Researcher: The target is a UPF0231 family protein from Neptunomonas concharum: MGVEYEFTFDQYEQPLARFDMGSEAFSPWFTDECNTPLKAKQLLEVITQLEQKQRQAFTLIGTEYKLSINQQGAEVSALNLEDEFSDELPEGTNPYDAELQAGCGLEDFKEALTSWLAFLTNH

The starting binder is an antibody Fv: VH: QVQLVQSGAEVKKPGASVKVSCKASGYRFTRHDISWVRQAPGQGIEWMGWIDPLSGFTNYAQKVQGRVTMTTDRSTSTAYMDLRSLRSDDTAVYYCAREPVLTFRPVSPSSLIYVWGQGTTVTVSS VL: DVVMTQSPLSLPVTLGQPASISCRSSQSLEPSDILGTLNWFQQRPGQSPRRLIYKISNRASGVPDRFSGSGSGTDFTLKISRVEAEDVGFYYCMQDRLVPYTFGGGTKVEIK

Computed backbone of the complex, before any changes:
């Protein structure tokens, strides 16, 4: 698949999602913002609506990220940088721009979320 | 104070286009989707679609699919609805609305309500 | 599309008396954290819709406590415990769970 990830536990025995380079913003989103089975199940319902063409797009506001999904794919984008007024930052001013946003195809996102739900449920 | 201020009334001929603006203030513009609805004279309310100001993703009602384009300009906190190939049955008052947020976390109750613009009358007549 | 059916379409009431408006949806609108549910709006002729009730039963800020919303599944109710003169107007339910968002046909509340 196009998205690589590993689910594990942190030093406090809490579930931790780690996504590879190019998808790194999904790590904090899964770990901190989609962190219960109920949340994952509710998002899987939305994906079903997208697959059945009962919905064209969906957005979800988190603590640090906005999730935007359509029939082609999903993306997460950092909220704090999007709310700033400054346009004078012509190139990346943060060496961790890879954690500012990430995206993948809808099927890859569904597979990751399904695997995450299974991981959270068997914890 | 959350406020949505729409552009003024328009009179158009069939076949023309109209672009209605909706300037938002009093909240973070990219945090809420913007819906557009319309209400023909003496009729109920019909939803036309919404736009996410951050991603540009849209949902359009099938009845207007292909004739409508919704856009935003984040630098001016303004949403636009462009309706093309106007017909006489497009005569209506058009409203923008700031949608409630969809979120797992607790938020202020003011983020959970629709806030409506004042409306823009569009009259399509030959 | 989710069909929203309101009744009655016209509701003449006596000042100080209760009023009740029914709204039925063709599909279930169970509460959800991330999907819409059922809203109620008030509209006077020539004016924008005004928020009354969100998420089935929550009053918006500034809405008098004589307004209440209740219901679940496909059946929802807006109640006004004691109608006042300023309550005259049209009332709409609206679902925002499924696209397209849909409104009930409206209920005209008037003083008899």
């Amino acid at each position: 698949m196009g998205v690589e990830y590993e689910f594990t536990f942190d030093q406090y025995e809490q579930p931790l999602a780690r996504f590879d380079m190019g998808s790194e913003a999904f790590s904090p989103w899964f770990t901190d913002e989609c962190n219960t089975p109920l949340k994952a199940k509710q998002l899987l319902e939305v994906i079903t609506q997208l697959e059945q063409k009962q919905r064209q797009a969906f957005t979800l506001i988190g603590t640090e990220y906005k999730l935007s999904i359509n029939q082609q794919g999903a993306e997460v984008s950092a909220l704090n940088l999007e709310d700033e007024f400054s346009d004078e930052l012509p190139e990346g001013t943060n060496p961790y721009d890879a954690e500012l946003q990430a995206g993948c195809g809808l099927e890859d996102f569904k597979e990751a979320l399904t695997s995450w739900l299974a991981f959270l449920t068997n914890h | 104070q959350v406020q949505l201020v729409q552009s003024g009334a328009e009179v158009k001929k069939p076949g023309a286009s109209v672009k209605v603006s909706c300037k938002a203030s009093g909240y973070r513009f990219t945090r809420h989707d913007i819906s557009w609805v319309r209400q023909a004279p003496g009729q109920g309310i019909e939803w036309m679609g919404w736009i996410d100001p951050l991603s540009g993703f849209t949902n359009y009602a099938q009845k207007v699919q292909g004739r409508v384009t919704m856009t935003t300009d984040r630098s001016t906190s303004t949403a636009y609805m462009d309706l093309r190939s106007l017909r006489s049955d497009d005569t209506a008052v058009y409203y923008c609305a700031r949608e409630p947020v969809l979120t797992f976390r607790p938020v202020s109750p003011s983020s959970l309500i629709y806030v409506w613009g004042q409306g823009t009358t569009v009259t399509v007549s030959s | 599309d989710v069909v929203m059916t309101q009744s009655p379409l016209s509701l003449p009431v006596t000042l100080g008396q209760p009023a009740s408006i029914s709204c039925r949806s063709s599909q279930s609108l169970e509460p959800s954290d991330i999907l819409g549910t059922l809203n109620w709006f008030q509209q006077r002729p020539g004016q924008s819709p005004r928020r009354l009730i969100y998420k089935i039963s929550n009053r918006a800020s500034g809405v008098p406590d004589r307004f209440s919303g209740s219901g679940s599944g496909t059946d929802f109710t807006l109640k006004i415990s004691r109608v006042e003169a300023e309550d005259v107007g049209f009332y709409y339910c609206m679902q925002d769970r499924l696209v397209p968002y849909t409104f009930g046909g409206g209920t005209k509340v008037e003083i008899k």

Where does it sit?

Modeller: It covers target strands around A57 to I61 and K66 to N70, plus a helix carrying K39, Q42 and L43. Binder residues are marked HC or LC, for heavy or light chain, and numbering is sequential along each chain. All structures and effects here are computed, and none is measured.

Researcher: What does HC T103S do? That CDR-H3 threonine packs against the target's I61 and hydrogen-bonds to its backbone.

Modeller: The mutant is predicted to bind more tightly and becomes the parent sequence. Serine keeps the hydrogen bond without the packing, while HC D33, L54 and F57 gain contacts. Removing the methyl group may let the surrounding loops settle better.

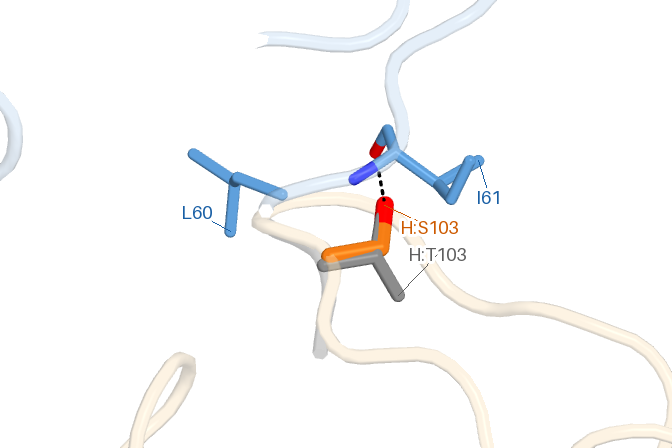
HC T103S beside target L60 and I61, with the old side chain gray, the new one orange and target residues blue. In every panel, a dashed line is a polar contact in that particular model; the text goes by what most predictions agree on, which may be fewer bonds.

Researcher: And LC I34H, in CDR-L1? The isoleucine lies against target Q42, L43, F58 and L60.

Modeller: Predicted binding is much weaker. Histidine hydrogen-bonds to Q42 and packs against it but leaves the other residues. A polar ring probably covers this hydrophobic patch poorly.

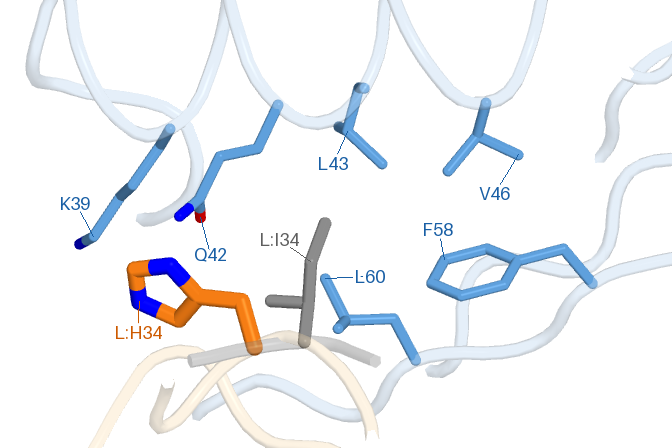
LC I34H with target Q42, L43, F58 and L60.

Researcher: In the parent sequence, HC R28 of CDR-H1 rests on the target's N80. How does HC R28N fare?

Modeller: This one is predicted to bind more tightly, so it joins HC T103S in the parent sequence. Asparagine only brushes target L79 and N80, and no new contact explains the gain.

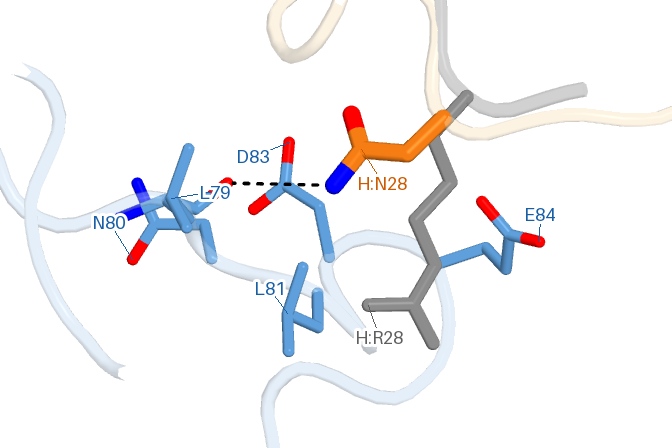
HC R28N near target L79, N80 and D83.

Researcher: What about HC S55A? This CDR-H2 serine just grazes target S68 and E75.

Modeller: The mutant is expected to bind much more weakly. Alanine grazes the same residues, but HC W50 loses target F58, and HC N59 loses its hydrogen bonds to the backbone of target Q56 and A57. The hydroxyl may help hold the loop in shape.

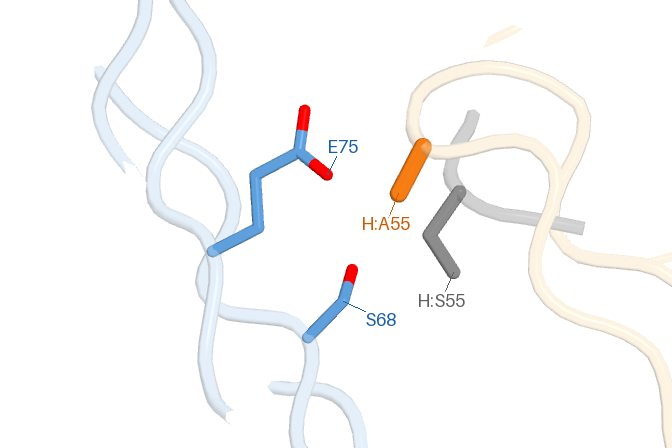
HC S55A with target S68 and E75.

Researcher: HC W50, also in CDR-H2, lies across target A57, F58 and T59. What happens with HC W50Y?

Modeller: Modelled binding weakens sharply. The pose shifts, tyrosine scarcely reaches target R55 and Q56, and HC D33 loses its hold on target T59 and K66. The broad indole seems to seat the binder on this strand in a way the smaller ring cannot.

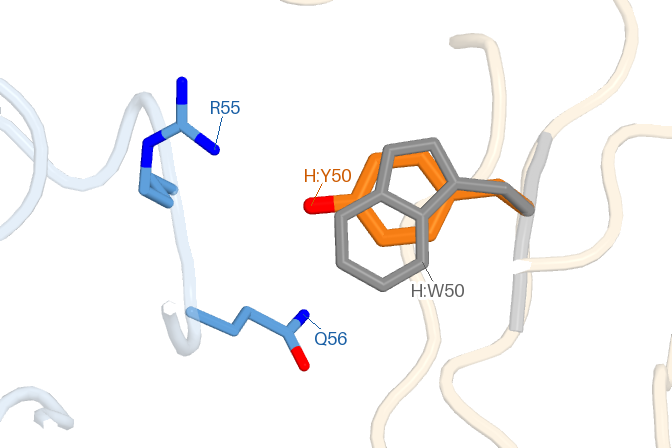
HC W50Y near target R55 and Q56, with the old binder overlaid on the new pose.

Researcher: And HC D33F? The CDR-H1 aspartate packs against and hydrogen-bonds to target T59, and forms a salt bridge with K66.

Modeller: It is predicted to bind far more weakly. The binder moves, leaving phenylalanine in marginal contact with target A57 and T59. A bulky, uncharged ring can replace neither polar interaction, which likely accounts for the loss.

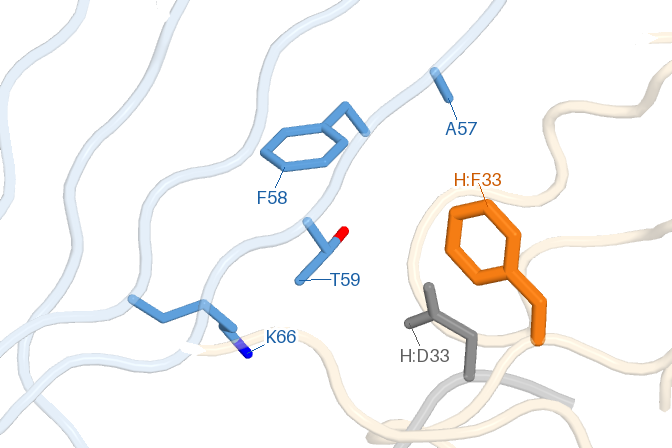
HC D33F with target A57, T59 and K66.

Researcher: HC R105 in CDR-H3 makes a salt bridge with target E33 and leans on T63. What does HC R105G do?

Modeller: Predicted binding is about the same, and the parent sequence stays. Glycine makes no lasting target contact, so this salt bridge apparently adds little, perhaps because water competes for its charges.

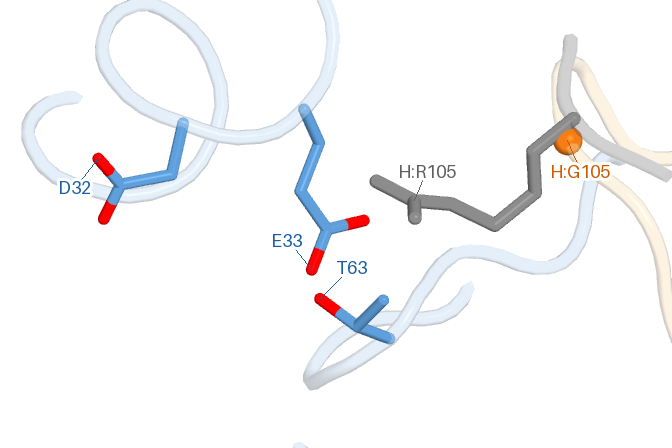
HC R105G with target D32, E33 and T63.

Researcher: How about HC D52S in CDR-H2? The aspartate pairs with target K66, hydrogen-bonds to S68 and packs against T59.

Modeller: Much weaker binding is predicted. Serine is left just skimming T59 and K66. Being shorter and neutral, it probably cannot stand in for a carboxylate that serves both the lysine and the target serine.

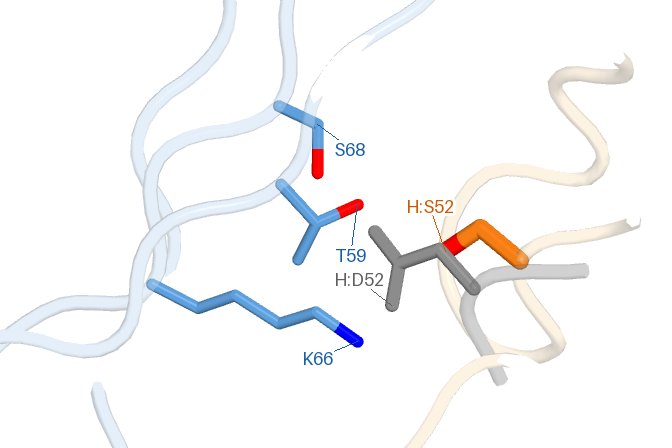
HC D52S with target T59, K66 and S68.

Researcher: LC D33 in CDR-L1 has only slight contact with target Q42. And LC D33G?

Modeller: The prediction is essentially unchanged, and the substitution is not kept. Glycine is just as loosely associated with Q42, suggesting that this side chain contributes little.

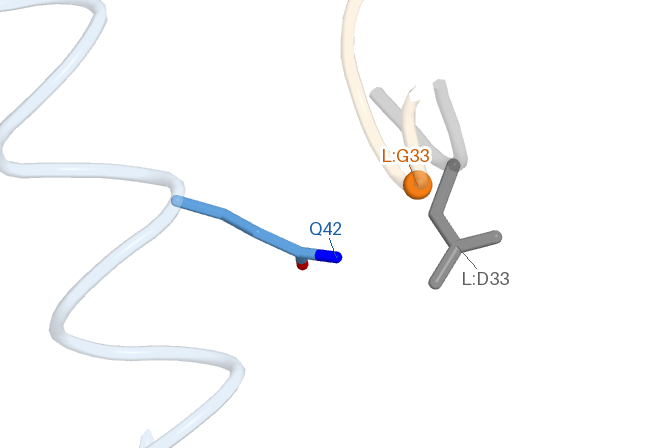
LC D33G beside target Q42.

Researcher: What follows from HC F57S? That CDR-H2 ring covers target S68, I69, N70 and E75.

Modeller: The mutant is predicted to bind much more weakly. Serine only brushes target A57 and N70. Losing a broad, flat side chain presumably leaves this strand surface uncovered.

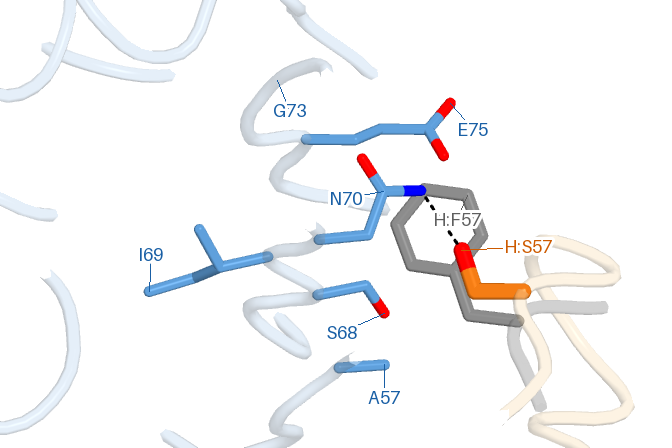
HC F57S with target A57, S68, I69, N70 and E75.

Researcher: HC F104 in CDR-H3 nestles against target K39, Q42 and L60. How does HC F104L compare?

Modeller: Computed binding is far weaker. Leucine still packs against target K39 and L60, adds E33 and makes a backbone hydrogen bond with I61, though it loses Q42. Those contacts hardly explain so large a drop, but the ring's shape may matter.

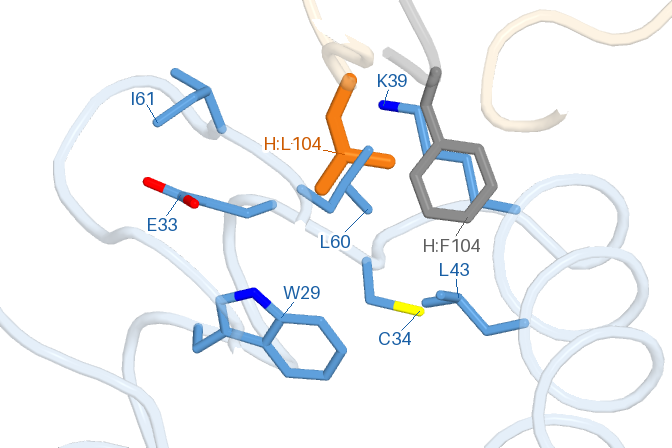
HC F104L with target E33, K39, L60 and I61.

Researcher: And HC F104S, replacing the same ring on target K39, Q42 and L60?

Modeller: It too is expected to bind much more weakly. Serine has no stable contact with the target, and is probably too small and polar to fill the space between helix and strand.

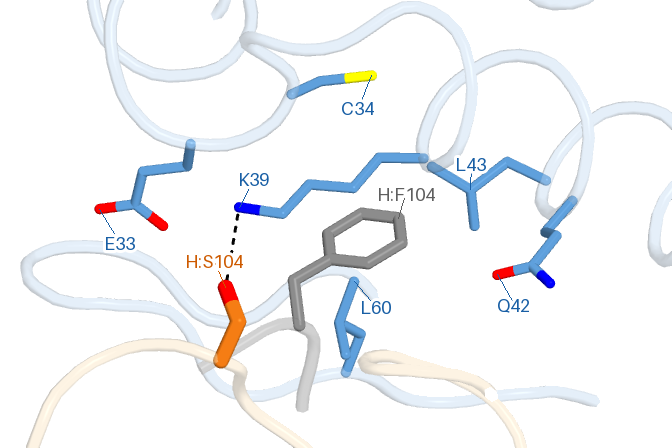
HC F104S with target K39, Q42, L43 and L60.

Researcher: Back at the ring over target S68, I69, N70 and E75, what does HC F57L do?

Modeller: The predictions show much weaker binding. Leucine retains S68 and N70 but misses I69 and E75, and HC N59 loses its hydrogen bonds to the target backbone. Taken with the serine mutant, this suggests that the position needs aromatic breadth as well as hydrophobicity.

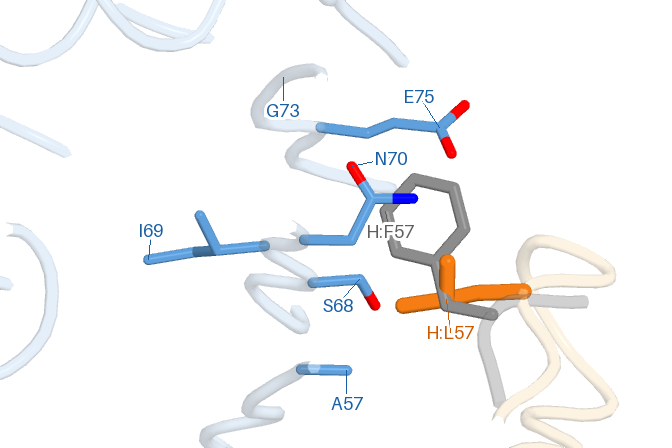
HC F57L with target S68, I69, N70 and E75.

Researcher: What about HC D52N, at the aspartate contacting target T59, K66 and S68?

Modeller: This mutant is predicted to bind far more weakly. The pose shifts, asparagine makes only a hydrogen bond to target T59, and HC D33 loses that residue. Since neither serine nor the similarly sized asparagine substitutes, the negative charge facing target K66 is probably what matters.

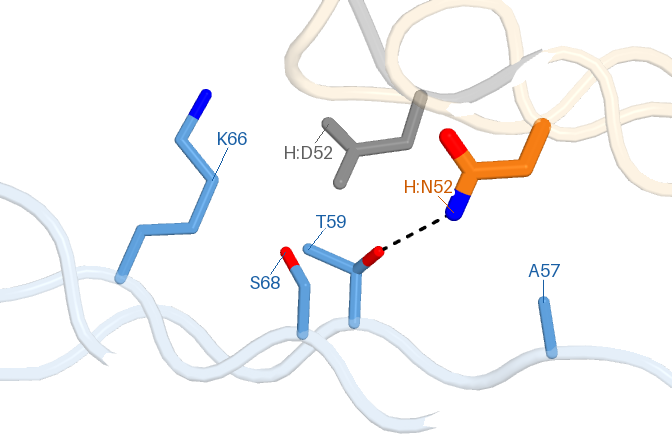
HC D52N with target T59, K66 and S68.

Researcher: How does HC F104R fare in place of the phenylalanine on target K39, Q42 and L60?

Modeller: Binding is modelled as much weaker. The binder repositions and arginine finds no steady partner. A positive charge is likely unwelcome beside the target's K39 and hydrophobic L60.

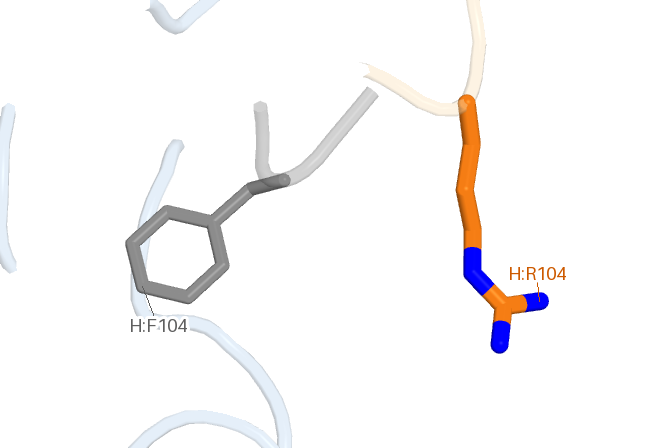
HC F104R, with the old binder overlaid on the new pose and no target residue near enough to draw.

Researcher: LC R97 in CDR-L3 hydrogen-bonds through its backbone to target R55. What does LC R97F change?

Modeller: It is predicted to bind about as well, so the parent sequence stands. Phenylalanine keeps that bond, which plausibly explains why such a different side chain is tolerated.

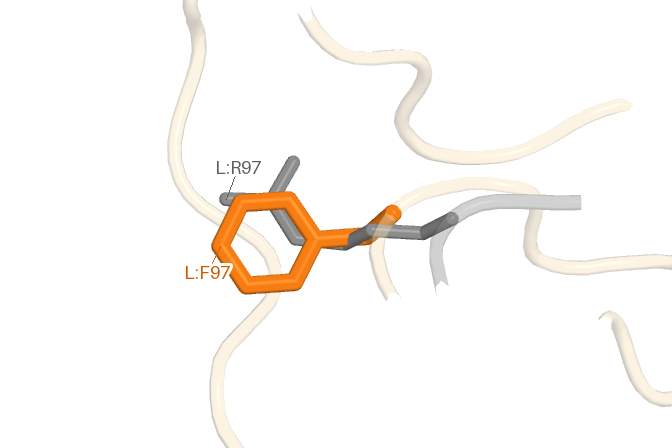
LC R97F, with no target residue close enough to appear.

Researcher: And HC F104H, exchanging the ring against target K39, Q42 and L60 for an imidazole?

Modeller: Far weaker binding is predicted. Histidine makes only glancing contact with target K39 and T63. Alongside leucine, serine and arginine, it suggests that this spot needs a side chain that is large, flat and nonpolar at once.

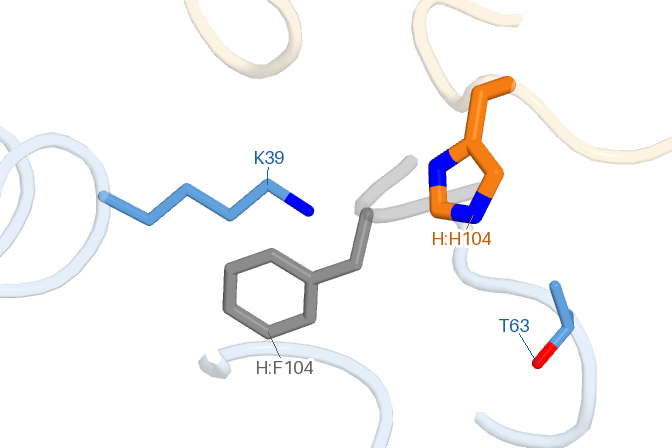
HC F104H near target K39 and T63, with the old binder overlaid on the new pose.

Researcher: Which design comes out best overall?

Modeller: HC T103S+R28N, which is predicted to bind much more tightly than the starting design, with a confidently modelled interface: VH: QVQLVQSGAEVKKPGASVKVSCKASGYNFTRHDISWVRQAPGQGIEWMGWIDPLSGFTNYAQKVQGRVTMTTDRSTSTAYMDLRSLRSDDTAVYYCAREPVLSFRPVSPSSLIYVWGQGTTVTVSS VL: DVVMTQSPLSLPVTLGQPASISCRSSQSLEPSDILGTLNWFQQRPGQSPRRLIYKISNRASGVPDRFSGSGSGTDFTLKISRVEAEDVGFYYCMQDRLVPYTFGGGTKVEIK

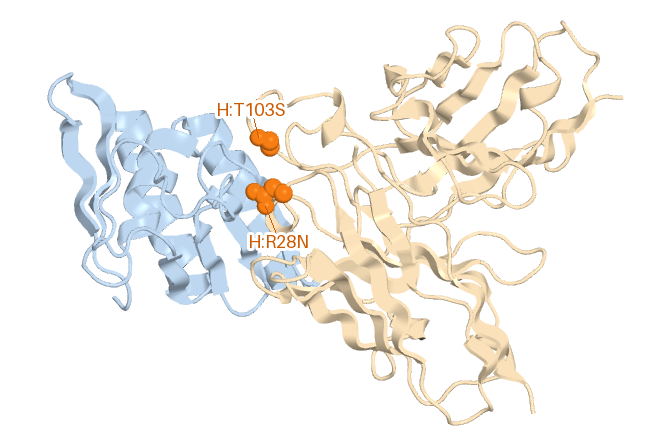
The final complex, with the target pale blue, the binder pale orange and the side chains of HC T103S+R28N as orange spheres.

Researcher: What does this target want from a binder?

Modeller: The predictions favor acidic side chains at HC D33 and D52, facing target K66 and T59. They favor broad aromatics at HC W50, on target A57 to T59, and at HC F57, on target S68 to N70. Phenylalanine suits HC 104, between the target's helix and L60, with hydrophobic LC I34 on the same patch. HC S55 is best kept despite its slight contact.

Serine at HC 103 and asparagine at HC 28 are preferred to the larger originals, while HC R105, LC D33 and LC R97 each tolerate the substitution tried. The predictions argue against neutralizing the acids facing target K66, shrinking the aromatic anchors, or putting polar side chains against target L60.